Designing a nanobody against an OmpR/PhoB-type domain

A lone histidine sits on a helix in the binding site of this target, an OmpR/PhoB-type domain-containing protein from the Microgenomates group. Around it lie isoleucines, asparagines and lysines, and a neighbouring helix and loop carry a run of acidic side chains. The binder is a nanobody, numbered sequentially along its chain rather than by an antibody convention. All structures and outcomes here are computed predictions, untested by experiment.

Target sequence: MDQQTLLTIGKRLKELEKLFNNLSIADINNQSKLRGKNKILLDHFENNKSKIINKDEIAEIIWDNPDVTDWAINQVISRFRKKLKKLGINPKRLETINNRGYMWN

Starting nanobody: QVQLQESGGGLVQAGGSLRLSCAASGTIARVRFSGWYRQAPGKQREWVAGILRRGRIDYADFVKGRFTISRDNAKNTVFLQMNSLKPEDTAVYYCNRLIPLGGRYYRPWGKGTQVTVSS

Predicted starting complex, target first:
């Protein structure tokens, strides 16, 4: 097996890993393994991939209140990332965009 | 259950305008978010515009200045006014909403309306 074939196999394995992660998210949603705020967040991020979602939007979708403190929003996001890790979903899929908000990849 | 239906699509020449509507059947009291999305053949669905319950509006960069989202809460309808249309805007346009219900949430999607912009 030549070196180019090994590189191609490596690229395909990474692609399959990404597809598996997407299937795992669909399975979690279908089985209601997430509840409350974490379910709202995952659903919203999944439907708005690559959109930068600012903290005011998070405050409105979670509390119907754009005036929620940054500390409370940060805590909800921190708990969400911990829950993702427990479910086997890479928490780095939720990227913090400094001074702008969050983006789900 | 809540069902969404998009309308107002069609064939239009570049530079033209269309106004899309997203009507909801059933009672919707506390919609947190309403969004417009589009999907061209062979591409992933992408967000276009959104409006939060309290009126905050945001647009994707590729439509800023050309599209305007609005709503009529009495008619349970969200609109997308599309001006200065380009062939690149050709897609099926979908709406969804985020609806809280007794500590649960669901996100119904419409069936979509085709927009075709000819050069």
């Amino acid at each position: 097996m030549d070196q180019q074939t090994l590189l191609t196999i490596g690229k395909r394995l990474k692609e399959l890993e990404k597809l598996f992660n997407n299937l795992s998210i669909a399975d979690i949603n279908n089985q209601s393994k997430l509840r409350g705020k974490n379910k709202i967040l995952l659903d919203h991020f999944e439907n708005n991939k690559s959109k930068i979602i600012n903290k005011d939007e998070i405050a409105e979708i979670i509390w119907d209140n754009p005036d929620v403190t940054d500390w409370a929003i940060n805590q909800v996001i921190s708990r969400f990332r911990k829950k993702l890790k427990k479910l086997g979903i890479n928490p780095k899929r939720l990227e913090t965009i400094n001074n702008r908000g969050y983006m789900w990849n | 259950q809540v069902q969404l239906q998009e309308s107002g699509g069609g064939l239009v020449q570049a530079g033209g305008s269309l106004r899309l509507s997203c009507a909801a059947s059933g009672t919707i009291a506390r919609v947190r978010f309403s969004g417009w999305y589009r999907q061209a053949p062979g591409k992933q669905r992408e967000w276009v515009a959104g409006i939060l319950r309290r009126g905050r509006i945001d647009y994707a960069d590729f439509v800023k200045g050309r599209f305007t989202i609005s709503r009529d809460n009495a008619k349970n309808t969200v609109f997308l006014q599309m001006n200065s249309l380009k062939p690149e805007d050709t897609a099926v346009y979908y709406c969804n909403r985020l609806i809280p219900l007794g500590g649960r949430y669901y996100r119904p999607w419409g069936k979509g309306t085709q927009v075709t912009v000819s050069s």

The nanobody meets the site with its CDR1, CDR2 and CDR3 loops and part of its framework. Each trial makes one mutation in the baseline, meaning the best design so far, and is compared with it.

The first trial changes the binder's Phe33 to Asp. This CDR1 ring rests against the target's histidine, His44. The mutation is predicted to diminish binding, and the variant has no reliable bound position. A short, charged side chain probably cannot replace the broad surface that a ring offers to histidine. Phe33 stays.

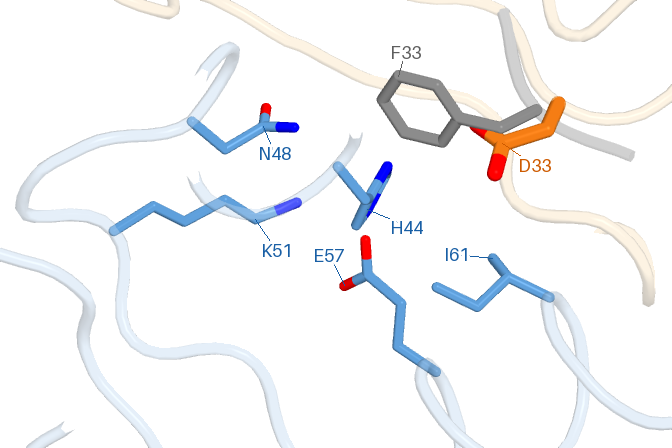
Phe33 to Asp, overlaid on the baseline pose near His44 and Ile61, with the old side chain gray, the new one orange and target residues blue. These views use one predicted model apiece and draw its polar contacts as dashes; the text goes by what most predictions agree on, which may be fewer bonds.

Trial 2 changes Arg104 to Glu in CDR3, where the arginine lies near the target's Arg35, another positive charge. Predicted affinity is higher. The glutamate forms a salt bridge with the target's Lys39, so reversing the charge likely trades repulsion for attraction at this basic edge of the site. Glu104 enters the baseline.

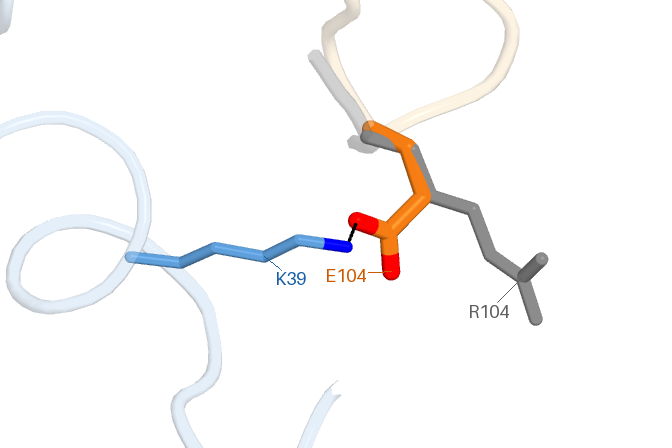
Arg104 to Glu, with the target's Lys39.

In trial 3, the mutation is Arg107 to Lys, also in CDR3. The arginine lies along the target's Asp43, His44 and Asn47, with a salt bridge to Asp43 and a hydrogen bond to His44. The variant is expected to be a much weaker binder, and its placement is uncertain. Lysine keeps the charge but lacks arginine's flat end group, which suggests that shape and hydrogen-bond geometry matter here. Arg107 is kept.

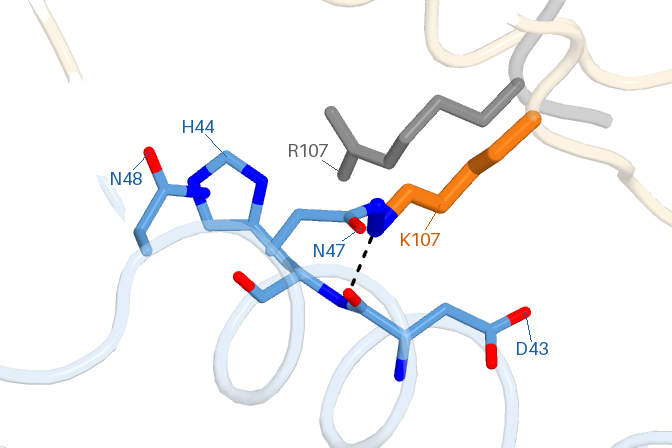
Arg107 to Lys, beside the target's Asp43, His44 and Asn47.

Trial 4 takes Arg30 to Tyr in CDR1, where the arginine makes a salt bridge with the target's loop residue Asp64. Predicted affinity is about the same. Tyrosine leans against Asp64 and hydrogen bonds to it, apparently an even exchange for the charge pair. The baseline retains Arg30.

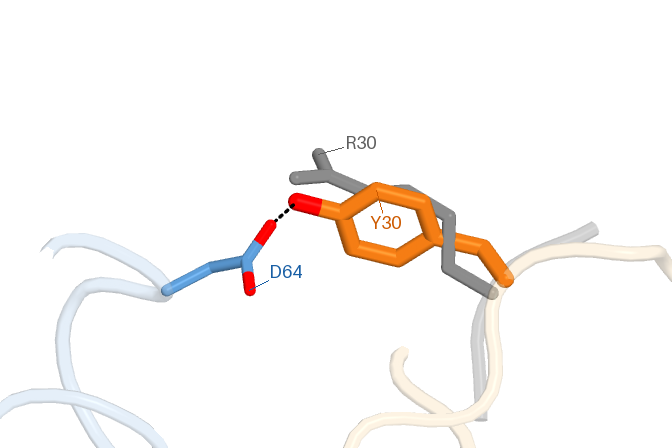
Arg30 to Tyr, with the target's Asp64.

Trial 5 changes Leu98 to Ile. This CDR3 leucine makes a hydrophobic contact with the target's Ile61. The mutation is expected to reduce affinity sharply, and no dependable complex emerges. Isoleucine is just as hydrophobic but branches closer to the backbone, so it may crowd its neighbours or disturb the loop. The mutation is dropped.

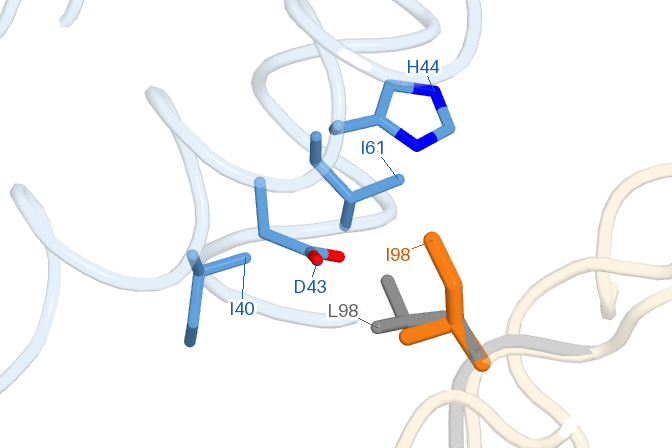
Leu98 to Ile, overlaid on the baseline pose near the target's Ile40, His44 and Ile61.

Trial 6 changes Arg107 to Glu, replacing the side chain that pairs with the target's Asp43 and hydrogen bonds to His44. This design greatly underperforms in silico, with no trustworthy pose. Glutamate would bring a negative charge next to Asp43 and cover less of the helix, and both could contribute. Arg107 remains.

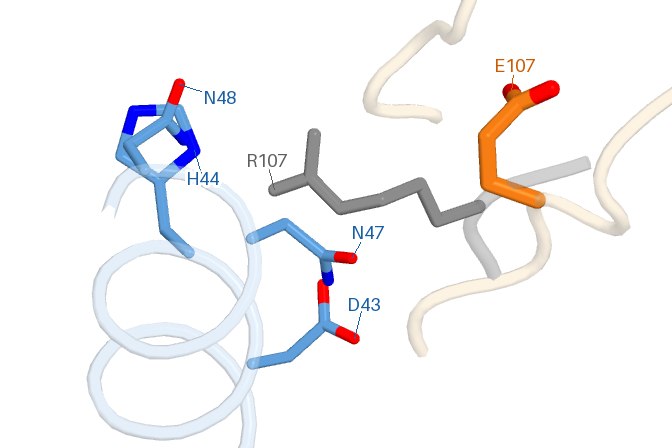
Arg107 to Glu, overlaid on the baseline pose by the target's Asp43, His44 and Asn47.

In trial 7, the binder's Leu98, next to the target's Ile61, goes to Gln. Predicted affinity is far lower, and the bound arrangement is unresolved. One possible cost is holding a polar amide against a hydrophobic surface that offers it no hydrogen bonds. The leucine is kept.

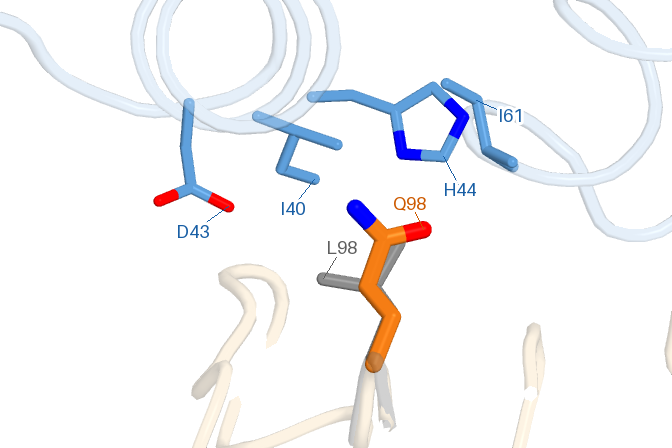
Leu98 to Gln, overlaid on the baseline pose near the target's Ile40, His44 and Ile61.

Trial 8 changes the same Ile61 contact, Leu98, to Ser. The variant is expected to be a weaker binder, though the drop is smaller than with isoleucine or glutamine. Again its position on the target is uncertain. A hydroxyl may be poorly satisfied here, but there are no reliable contacts to confirm this. The baseline is unchanged.

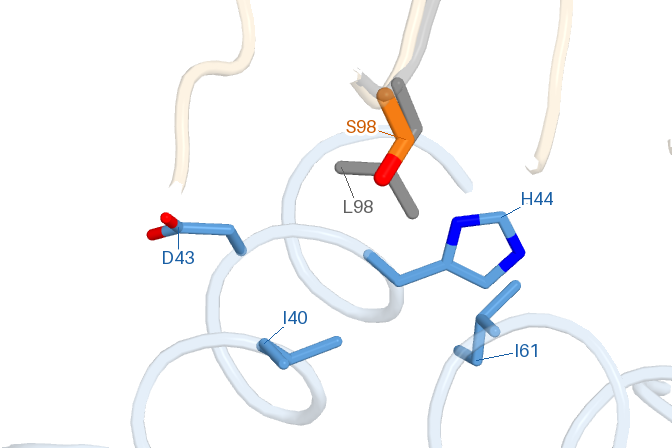
Leu98 to Ser, near the target's Ile40, His44 and Ile61.

Trial 9 takes Arg107 to Leu, at the position facing the target's Asp43, His44 and Asn47. The mutation is predicted to diminish binding, and the nanobody finds no convincing placement. Leucine offers bulk but cannot hydrogen bond through its side chain, which probably suits this polar stretch of helix poorly. It is not carried forward.

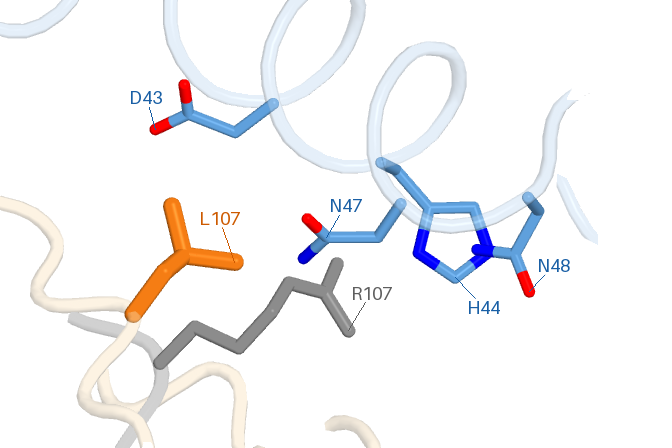
Leu in place of Arg107, beside the target's Asp43, His44 and Asn47.

Trial 10 changes Tyr105 to Glu. This CDR3 ring lies against the target's Ile40. Predicted affinity falls steeply, and the complex cannot be modelled with confidence. A likely reason is that a charged group replaces hydrophobic cover for Ile40, with the target's acidic Asp43 close by. Tyr105 stays.

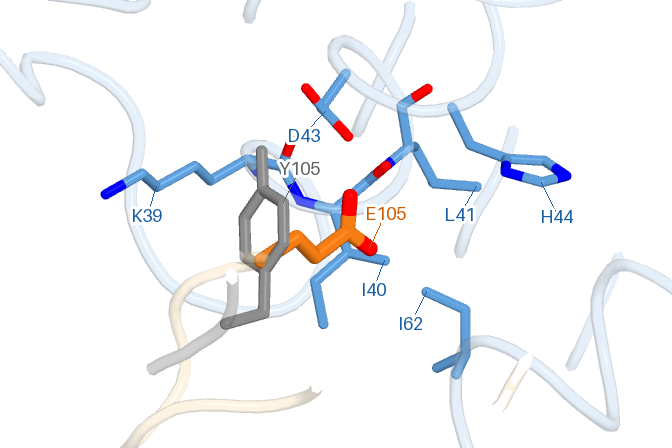
Tyr105 to Glu, overlaid on the baseline pose near the target's Lys39, Ile40 and Asp43.

Trial 11 changes Leu98 to Gly, removing the side chain that touches the target's Ile61. In silico, the variant performs about as well as the baseline. Glycine makes no lasting contact, and the binder's Arg32 gains a hydrogen bond to the backbone of the target's Ile62. Meanwhile, Glu104 and Arg107 lose their salt bridges, and Arg107 leaves Asn47. The leucine contact thus seems dispensable, and an ill-fitting side chain may cost more than none at all, though the contacts do not fully explain the pattern. Leu98 is retained.

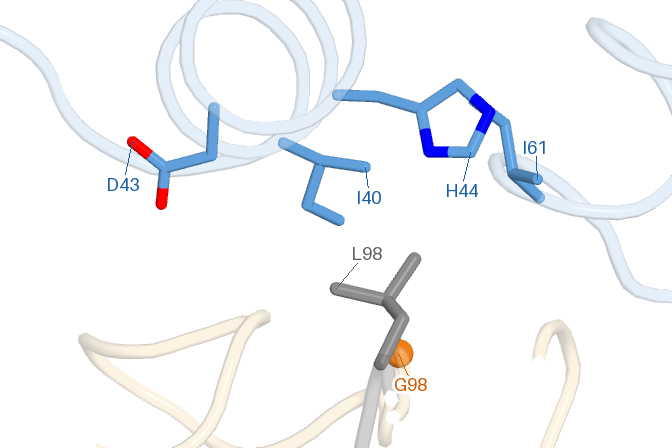
Leu98 to Gly, near the target's Ile40, His44 and Ile61.

Trial 12 changes Arg107 to Tyr, again replacing the partner of the target's Asp43, His44 and Asn47. This variant is expected to be a much stronger binder. Tyrosine lies against the same residues and keeps the hydrogen bond to His44, without the salt bridge. Elsewhere, the binder's Arg32 hydrogen bonds to the backbone of Ile62 and its Tyr105 to Asp43, while Glu104 loses its bridge to Lys39. Tyrosine and arginine both have a flat group that can hydrogen bond, which lysine, glutamate and leucine match poorly, so that geometry seems to matter more than positive charge. Tyr107 joins the baseline.

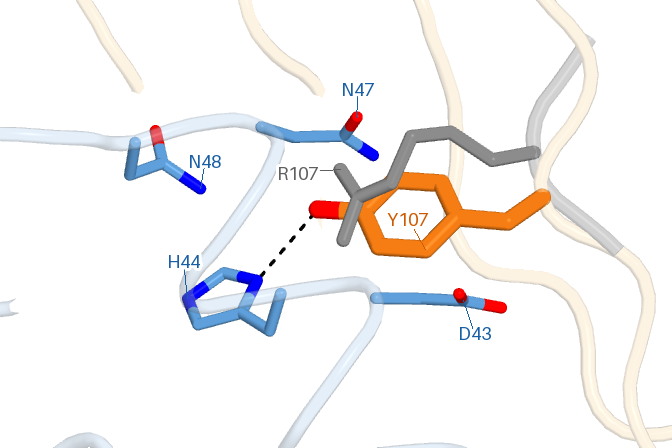
Arg107 to Tyr, beside the target's Asp43, His44 and Asn47.

Trial 13 changes Leu52 to Phe in CDR2, where the leucine rests on the target's Glu57 and Glu60. The mutation is expected to enhance affinity. The ring keeps those contacts and also reaches Ile61. The binder's Arg32 now touches Asp64, and its Arg56 meets Asp56 and hydrogen bonds to Asn54 on the target. Glutamate has a nonpolar stem beneath its charged tip, and the larger ring probably covers these stems and Ile61 together. Phe52 is carried forward.

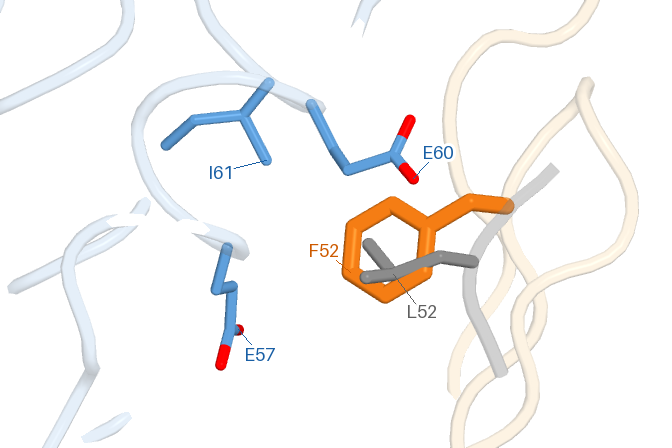
Leu52 to Phe, with the target's Glu57, Glu60 and Ile61.

Trial 14 takes Tyr105, the binder's contact with the target's Ile40, to Ala. The design underperforms in silico. Alanine still touches Ile40, but a methyl group presumably covers much less of it than a ring does. Together with the glutamate result, this suggests a preference for a large, uncharged side chain. The tyrosine is kept.

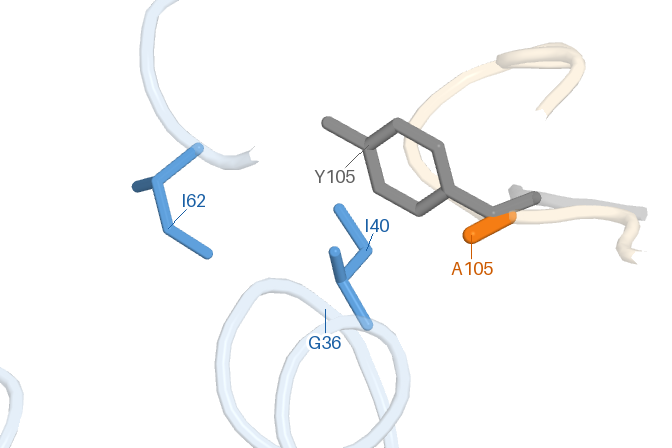
Tyr105 to Ala, near the target's Gly36, Ile40 and Ile62.

In trial 15, the mutation is Phe52 to Arg, at the ring spanning the target's Glu57, Glu60 and Ile61. Predicted affinity is much lower. Arginine does form salt bridges with the target's Asp56, Glu57 and Glu60, and the binder's Tyr107 regains contact with Asn47. However, both position 52 and the binder's Arg32 lose Ile61, and its Arg56 lets go of Asn54 and Asp56. The new charge pairs apparently cannot repay the lost packing, perhaps because charged groups must shed water to meet. Phe52 stays.

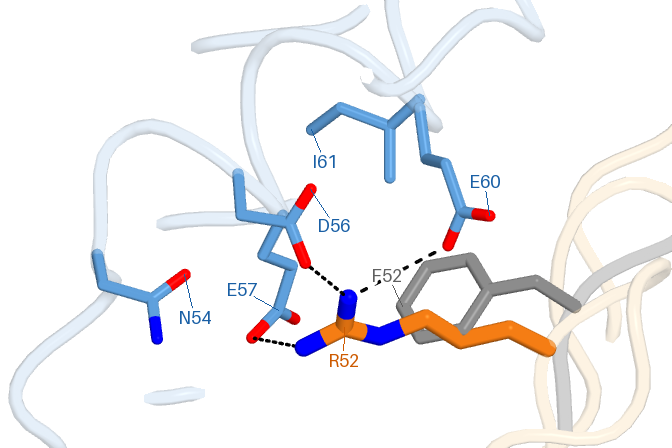
Phe52 to Arg, among the target's Asp56, Glu57, Glu60 and Ile61.

Trial 16 changes Asp58 to Thr in CDR2, where the aspartate sits near the target's similarly charged Glu57. The mutation is predicted to leave binding essentially unchanged. Threonine has no persistent target contact. The binder's Arg56 shifts from Asn54, Asp56 and Glu57 to a salt bridge with Glu60, its Arg54 hydrogen bonds to the backbone of Asp64, and its Asn96 to Asn47. Either the repulsion is mild or these shifts offset its removal. Asp58 is retained.

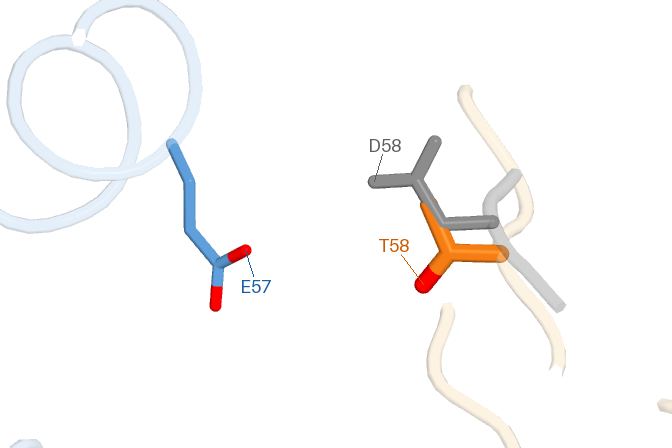
Asp58 to Thr, with the target's Glu57.

The best design overall comes from trial 13 and combines Arg104 to Glu, Arg107 to Tyr and Leu52 to Phe. It is expected to be a much stronger binder than the starting nanobody, although its modelled interface is only moderately certain.

Final nanobody: QVQLQESGGGLVQAGGSLRLSCAASGTIARVRFSGWYRQAPGKQREWVAGIFRRGRIDYADFVKGRFTISRDNAKNTVFLQMNSLKPEDTAVYYCNRLIPLGGEYYYPWGKGTQVTVSS

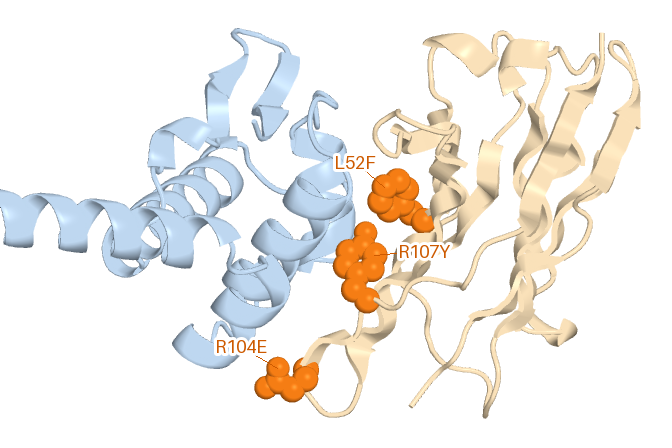
The final complex, with the target pale blue, the binder pale orange and side chains that differ from the start as orange spheres.

For this target, the predictions favor aromatic side chains against the helices: phenylalanine at binder position 33 on His44, tyrosine at 107 to cover Asp43 and hydrogen bond to His44, tyrosine at 105 on Ile40, and phenylalanine at 52 across Glu57, Glu60 and Ile61. Position 98 accepts leucine or glycine. Glutamate is preferred to arginine at 104, near the target's basic edge, although its salt bridge does not persist. The binder's Arg32, Arg53, Arg54 and Arg56 line the acidic helix and loop, and framework Tyr37, Trp47 and Trp109 meet the target's Asn48, Lys51 and Asn47, but these contacts go untested by mutation.

The predictions argue against acids at 33, 105 and 107, alanine at 105, lysine or leucine at 107, and isoleucine, glutamine or serine at 98. They also disfavor arginine at 52: even among the target's acids, a ring that covers the surface is predicted to serve better than a side chain that matches its charge.